The site on this pentapeptide repeat-containing protein from a Poribacteria bacterium posed a problem of mixed chemistry. Its loops presented small polar side chains, exposed aromatic rings and charged groups, so a binder had to cover nonpolar surface without stranding the polar atoms beside it. The starting point was a helical minibinder of 90 residues. All structures and binding effects described here came from prediction, and none was measured.

Target sequence: MEVNGYAIEPGSNLFAANLSSAELSNAPLRSAILRSASLQGATLEGATLCAADMRQAILTDASFEKAHLAGANMSSSFLYRANLTEADLRDVLLGEAELGEAVLRRADLRGADMRDAKLEGAVLTGATLEDARLEGAVYTDGTQFPIGFDPSQAGMVHA

Starting binder: DDDDDDDDDDELEKIIKKARDIVREELKAKNGDNIKYDEKAVQKIIEEHSDELGLPPEFFNYIVVLVQDKDPEIRKHVLKLLKKERKENQ

In silico complex, binder last:
Amino acid sequence: MEVNGYAIEPGSNLFAANLSSAELSNAPLRSAILRSASLQGATLEGATLCAADMRQAILTDASFEKAHLAGANMSSSFLYRANLTEADLRDVLLGEAELGEAVLRRADLRGADMRDAKLEGAVLTGATLEDARLEGAVYTDGTQFPIGFDPSQAGMVHA
Amino acid sequence: DDDDDDDDDDELEKIIKKARDIVREELKAKNGDNIKYDEKAVQKIIEEHSDELGLPPEFFNYIVVLVQDKDPEIRKHVLKLLKKERKENQ
Repeated sequence: MEVNGYAIEPGSNLFAANLSSAELSNAPLRSAILRSASLQGATLEGATLCAADMRQAILTDASFEKAHLAGANMSSSFLYRANLTEADLRDVLLGEAELGEAVLRRADLRGADMRDAKLEGAVLTGATLEDARLEGAVYTDGTQFPIGFDPSQAGMVHA
Repeated sequence: DDDDDDDDDDELEKIIKKARDIVREELKAKNGDNIKYDEKAVQKIIEEHSDELGLPPEFFNYIVVLVQDKDPEIRKHVLKLLKKERKENQ
């Protein structure tokens, strides 16, 4: 599979690749290197991104609906308004990620490391947060949590 | 107390402005006064001028966003990513 002149396959080296607005639905990107890449506005519905390195990527407005992101490293990424509805995010690294207004509705975040993530206005209704680490993560009154979740008890900071 | 950070910000803004000017002139030469930002073309121009601009490859996507007429909120956060990438390269 080739998109925007880049090879799209497991383990692809896509460091700093410009994949903005790319059509990557169901793309096979397991263990791909996407550090500092732009996926702004890309469609990655159902894509396989398990264990991908996405540190510091631009992911604004990208759709990861139902994507497989288990164990991916999304630390310090920019996920503003990203759609992560029903994504598999088990054990994902989201430390310091910017998730303002992101939609994580019914996402599976079990074991996710979200320490110091910015969740202003994010929608996590129906998400599964067992064993997720949220110490220092920021929320606002606009942030929507699963029923019964207490952000204060999870060590989050109200902005 | 953050004077060094302020000086770094000024240098980044000068680089971004220089990159923007280069992109605008190259696109004008190609397309005339009706400049339209094609992201692939912008990326190519940034890559071709990267040595002149002092830009390592990990900065390219941030600069591509920052030279275009983008939502100010997007530009603000992408600038933050660029600053973080710069620190990690030190």

Every edit was made in the binder, and each variant was compared with the baseline, the best design up to that point.

## Variant 1: E85→M

Predicted binding strength for E85→M, in helix 4, was lower than for the baseline. The glutamate had formed a salt bridge with target R35 and hydrogen bonds with target S36 and Q56. Methionine could offer neither, which probably mattered in this background, although the variant could not be placed reliably on the target. The edit was dropped.

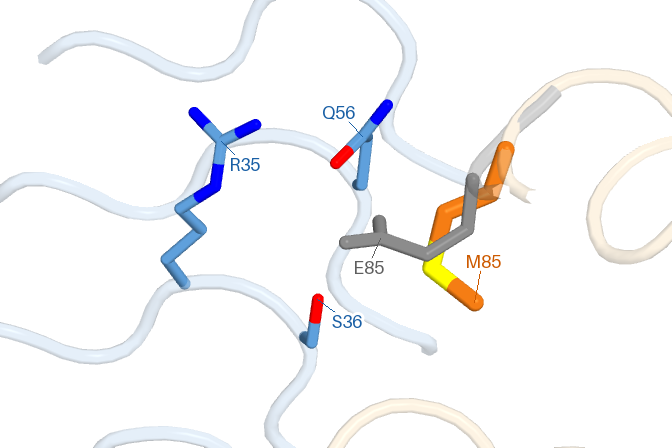
E85→M near target R35, S36 and Q56, with the old side chain in gray, the new one in orange and target residues in blue. The close-ups each come from a single predicted structure, whose polar contacts are dashed; the text goes by what most predictions agree on, which may be fewer bonds.

## Variant 2: Y62→M

With Y62→M in helix 3, the binder was predicted to underperform the baseline. The tyrosine had rested against target S36 and I58 while hydrogen bonding to S36 and the backbone of Q56. The variant's binding geometry was uncertain, but methionine plausibly lost out by lacking both the ring and the hydroxyl. Y62 stayed.

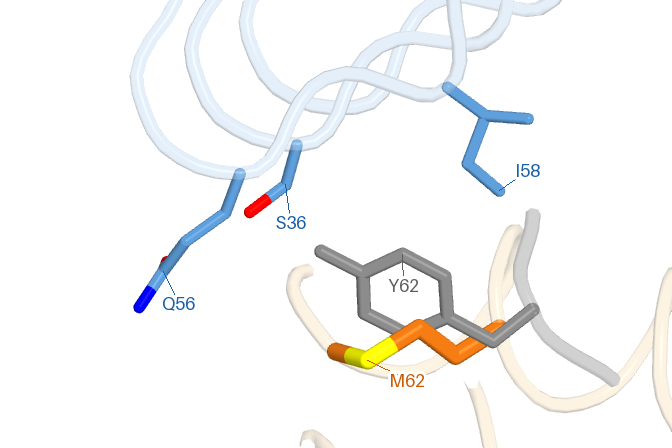
Y62→M beside target S36, Q56 and I58.

## Variant 3: P57→W

P57→W, in helix 3, was expected to leave the binder less able to bind. The proline had only grazed target A16, and no dependable arrangement emerged for the variant. So slight a contact did not explain the loss; tryptophan may have been too bulky, or the rigid proline may have shaped the helix. P57 was retained.

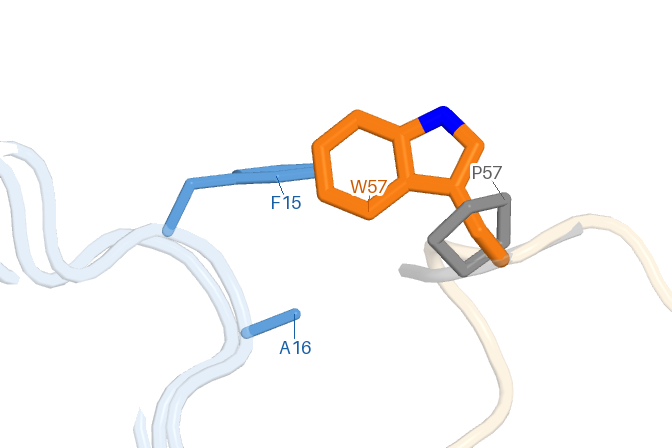
P57→W near target F15 and A16, with the variant laid onto the earlier design's pose.

## Variant 4: E58→D

For E58→D, also in helix 3, the computed verdict was an impaired binder. The glutamate had lain against target F15. Aspartate kept the charge but was a methylene shorter and is generally less suited to helices. Either difference could have mattered, and the modelled complex was too uncertain to decide between them. The edit was set aside.

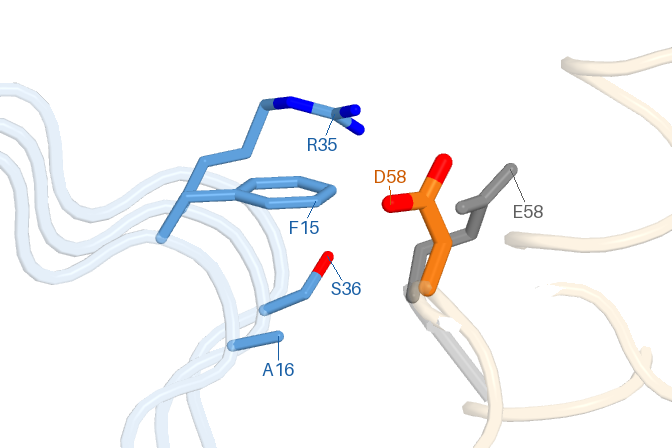
E58→D near target F15, A16, R35 and S36, superimposed on the earlier design's pose.

## Variant 5: L81→A

Introduced into helix 4, L81→A compromised the predicted affinity. The leucine had leaned on the ring of target F78. The variant had no trustworthy placement, but a lone methyl group was presumably too short to cover that surface. The baseline was unchanged.

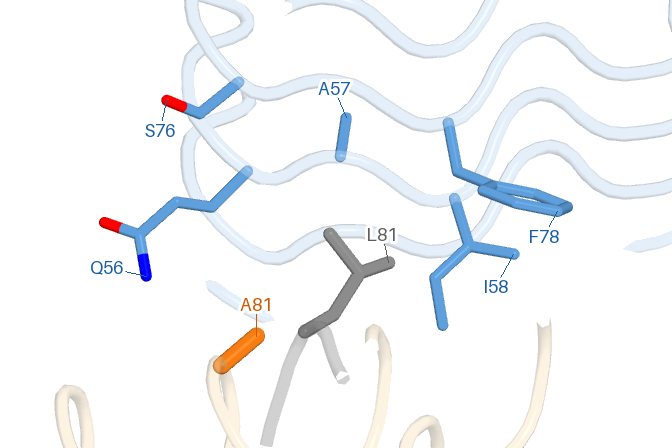
L81→A among target Q56, A57, I58, S76 and F78.

## Variant 6: Q43→D, E73→Q and L81→V

Modelled binding for Q43→D in helix 2, together with E73→Q and L81→V in helix 4, was weaker than for the baseline. The original residues had met target N18, Y80 and F78, respectively, and Q43 had also hydrogen bonded to N18. The new contacts could not be established. Shortening positions 43 and 81 may have cost reach, but no single edit could be blamed, and none was kept.

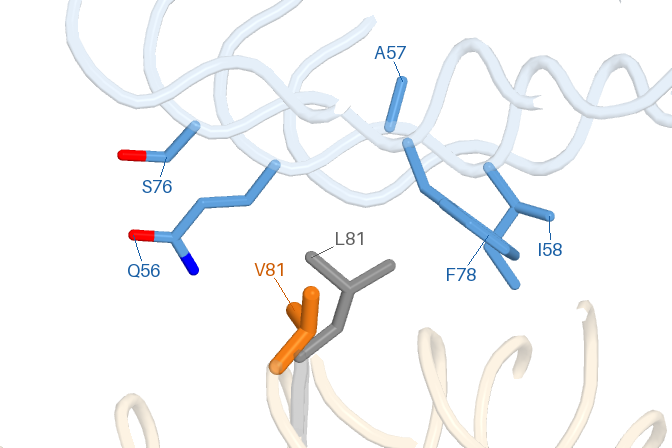
L81→V near target Q56, A57, I58, S76 and F78, overlaid on the earlier design's pose.

## Variant 7: E73→F

With E73→F in helix 4, the binder outperformed the baseline in the prediction. The glutamate had touched target Y80, whereas phenylalanine lay against both Y80 and F78. An uncharged ring likely suited these exposed aromatics better than a carboxylate, which is costly to remove from water. This variant became the baseline.

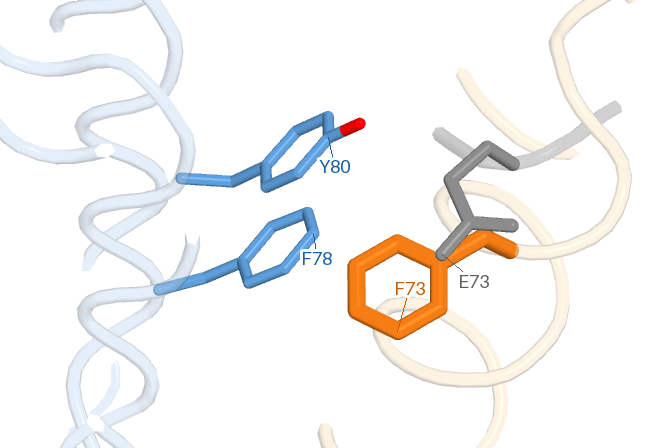
E73→F beside target F78 and Y80.

## Variant 8: H77→R

H77→R, in helix 4, was predicted to leave the binder far less able to bind. The histidine had sat against target F78 and E98 and hydrogen bonded to E98. Arginine might seem a natural partner for that glutamate, yet the variant found no convincing position on the target. The contacts did not account for the size of the loss, and the edit was dropped.

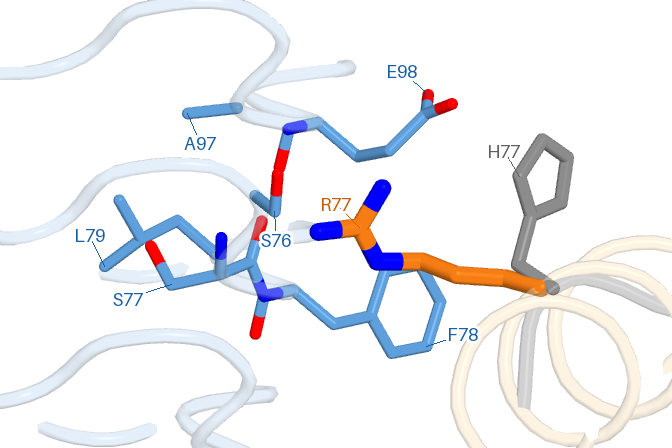
H77→R near target S76, S77, F78, L79, A97 and E98, laid onto the earlier design's pose.

## Variant 9: Q43→F

For Q43→F, in helix 2, the computed verdict was a greatly improved binder. The glutamine had both contacted and hydrogen bonded to target N18. Phenylalanine kept the contact without the bond, and binder N61 gained a hydrogen bond to N18. The ring may have covered the asparagine more fully while N61 met its polar needs. The edit was carried forward alongside F73.

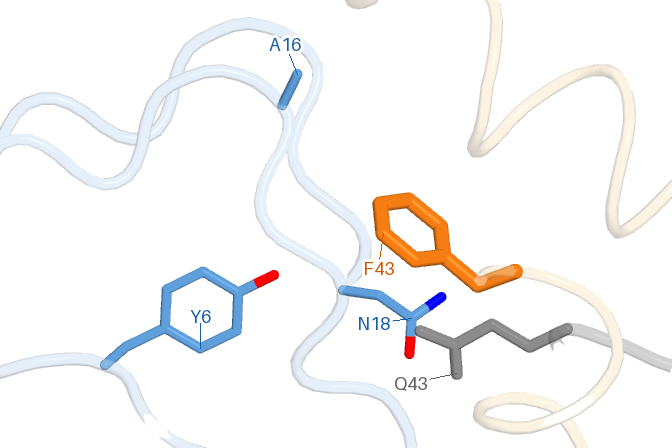
Q43→F near target Y6, A16 and N18.

## Variant 10: H77→R, L81→R and E85→M

Introduced together into helix 4, H77→R, L81→R and E85→M improved the predicted affinity. Where histidine had rested on target F78 and E98, R77 formed salt bridges with E98 and E120. Leucine 81 had by then been lying against target Q56. Its replacement stretched along target S76 and F78, hydrogen bonded to the backbone of S76 and E96, and paired with E98. M85 gave up the glutamate's bonds to target R35, S36 and Q56 for simple contact with Q56.

The surrounding interface shifted too. Binder F73 and I74 lost touch with target F78, while binder Y62 gained that contact and lost its hydrogen bond to target S36. Binder D71 formed a salt bridge with the target's own R81.

The arginines plausibly suited the target's cluster of glutamates. H77→R and E85→M had each lowered predicted binding alone in earlier backgrounds, so their effects seemed to depend on context. L81→R was never isolated and could not be given the credit. All three edits entered the baseline.

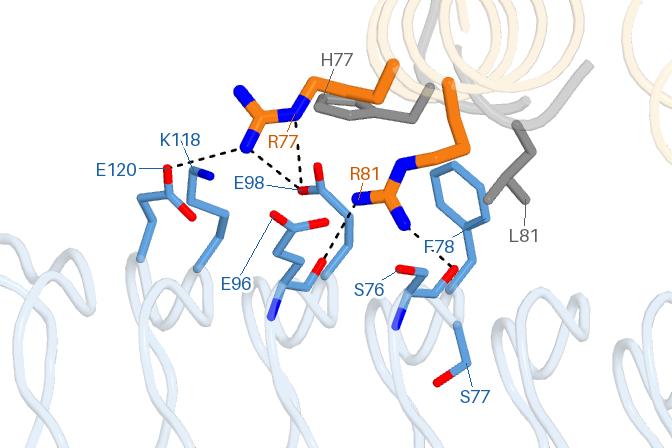
L81→R and H77→R among target S76, S77, F78, E96, E98, K118 and E120.

## Variant 11: K40→V, F43→N and Y62→H

Predicted binding strength for K40→V and F43→N in helix 2, with Y62→H in helix 3, was far below the baseline's. Position 40 stayed marginal, and N43 still touched target N18, but binder N61 lost its hydrogen bond there. H62 kept the tyrosine's contact with target I58 and its bond to the Q56 backbone, while trading F78 for S36. Binder R77 gained contact with target E98. Losing the larger rings at 43 and 62 was a likely cause, though the effects could not be separated. None was kept.

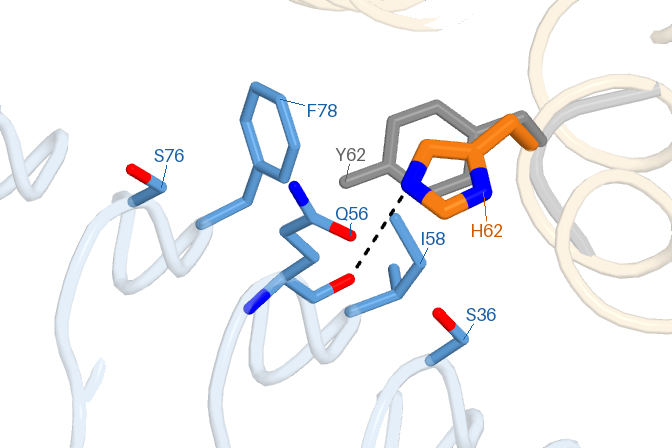
Y62→H near target S36, Q56, I58, S76 and F78.

## Variant 12: E58→Y

With E58→Y in helix 3, the binder was predicted to fall short of the baseline. Tyrosine lay against target F15 just as glutamate had, so the contacts offered no explanation. An aromatic neighbour was apparently not reason enough to add a ring. E58 stayed.

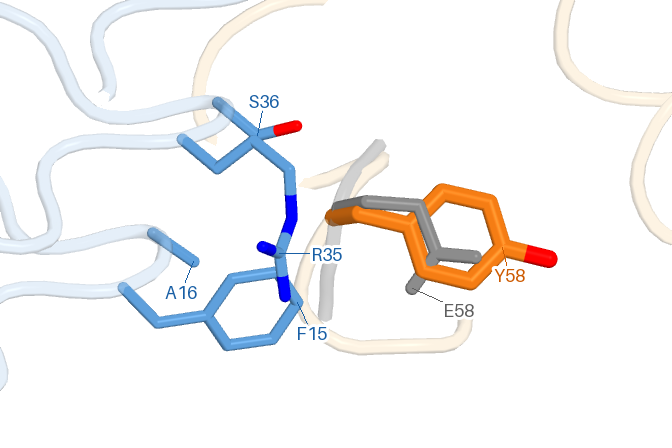
E58→Y near target F15, A16, R35 and S36.

## Variant 13: K84→R

K84→R, in helix 4, was expected to leave the binder about as able to bind as before. Both residues formed a salt bridge with target E96, and binder R77 picked up contact with target E98. Either positive side chain seemed to serve, and the baseline kept lysine.

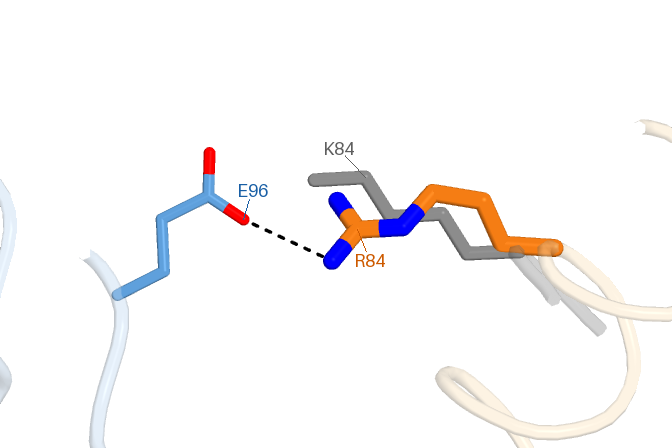
K84→R beside target E96.

## Variant 14: Y62→T

For Y62→T, in helix 3, the computed verdict was a severely impaired binder. The tyrosine had spanned target I58 and F78 and hydrogen bonded to the Q56 backbone, whereas threonine made no lasting contact. Taken with the methionine and histidine variants, this suggested that the position needed a large ring as well as a polar tip. Y62 was retained.

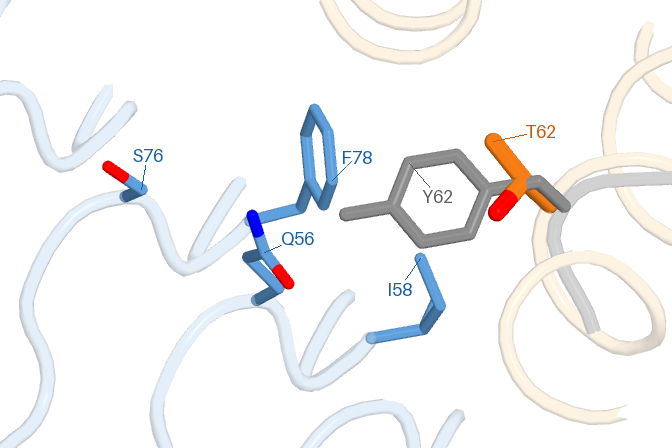
Y62→T near target Q56, I58, S76 and F78.

## Variant 15: K40→N

Introduced into helix 2, K40→N roughly conserved the predicted affinity. The lysine had merely brushed target N4, N18 and S20. Asparagine hydrogen bonded to N18, but binder N61 lost its own bond to that residue, and binder E39 no longer lay against target S20. The gain and losses may have cancelled, and the edit was not adopted.

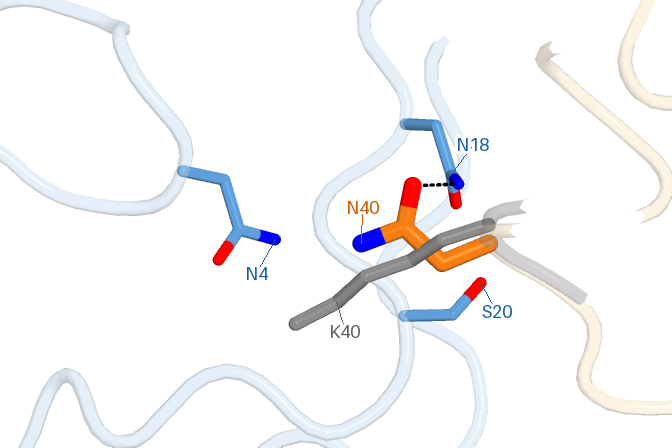
K40→N near target N4, N18 and S20.

## Variant 16: K40→V, R77→H and M85→A

Modelled binding for K40→V in helix 2, with R77→H and M85→A in helix 4, was much weaker than for the baseline. V40 was as peripheral as the lysine. H77 only skimmed target F78 and E98, forfeiting the salt bridges to E98 and E120. A85 lost the methionine's contact with target Q56, and binder Y62 came away from target I58. The helix 4 changes were the likelier causes, but neither was isolated here. All three were discarded.

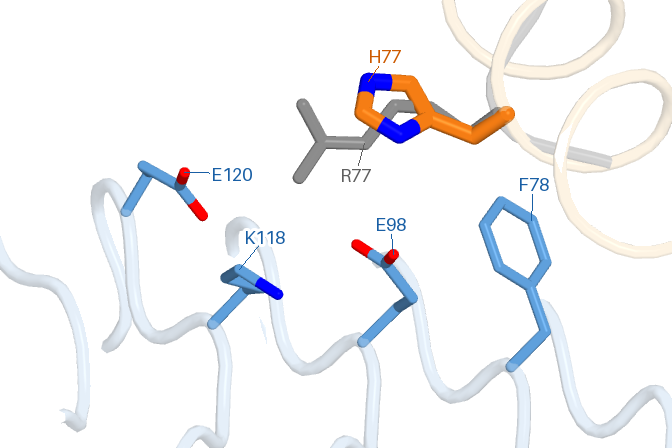
R77→H near target F78, E98, K118 and E120.

## Variant 17: E39→A

With E39→A in helix 2, the binder approximately matched the baseline in the prediction. The glutamate had rested on target S20 and hydrogen bonded to S20 and Q40. Alanine hardly reached target N18 and S20, while binder R77 gained contact with target E98. The lost bonds may have been worth little because water could replace them. The baseline kept E39.

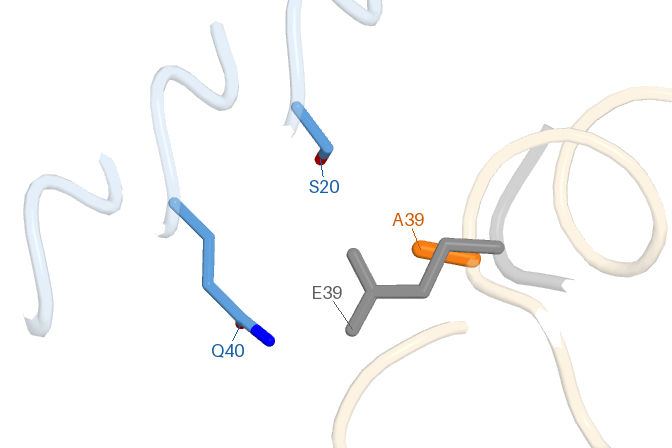
E39→A near target S20 and Q40.

## Variant 18: F43→Y

F43→Y, in helix 2, was predicted to leave binding about level. Tyrosine preserved the ring's contact with target N18 and added a hydrogen bond to the backbone of target A16. The ring therefore seemed to matter more than the added hydroxyl, and F43 stayed.

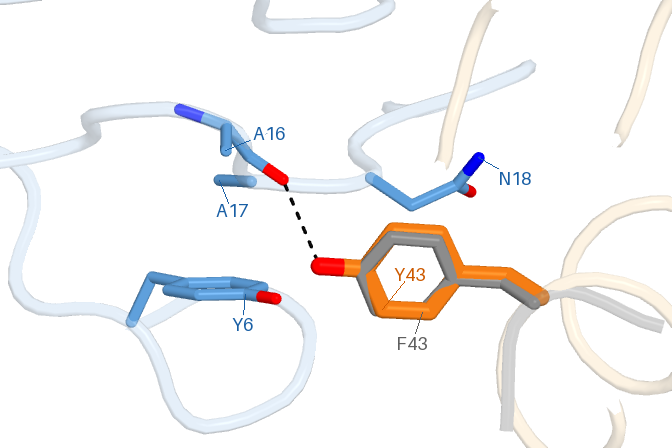
F43→Y near target Y6, A16, A17 and N18.

## The resulting design

Variant 10 was the best overall, carrying Q43→F, E73→F, H77→R, L81→R and E85→M. It was predicted to bind far better than the start, and its interface was modelled with confidence.

Final binder: DDDDDDDDDDELEKIIKKARDIVREELKAKNGDNIKYDEKAVFKIIEEHSDELGLPPEFFNYIVVLVQDKDPFIRKRVLKRLKKMRKENQ

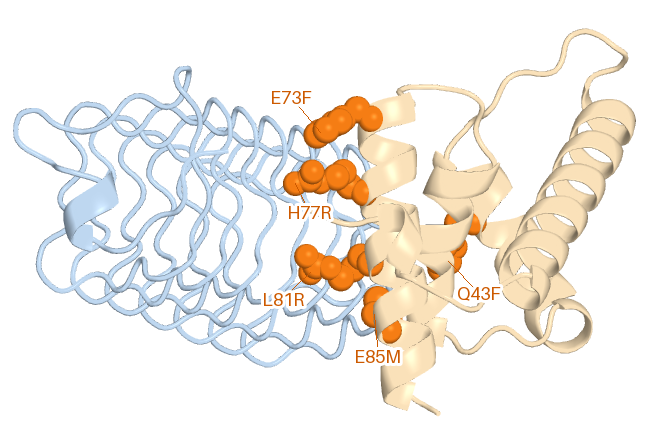
The whole final complex, with the target in pale blue, the binder in pale orange and side chains that differ from the start as orange spheres.

## What the target wants

The predictions favored aromatic side chains at three binder positions: phenylalanine or tyrosine at 43 over target N18, tyrosine at 62 across target I58 and F78, and phenylalanine at 73 against target Y80. Binder N61, hydrogen bonded to target N18 and nearby backbone, and binder V78, against target F78, also carried the interface, though neither was varied.

Opposite target E96, E98 and E120, the predictions favored long, positive side chains: arginines at 77 and 81, and lysine or arginine at 84. The arginine pair was supported only as a set with M85, since R77 and M85 each fared worse when introduced alone.

The changes to avoid, by the same predictions, were smaller replacements for Y62, alanine at 81, tryptophan at 57, and aspartate or tyrosine in place of E58. Adding a hydrogen bond at 40 or 43, or removing those at 39, made little computed difference.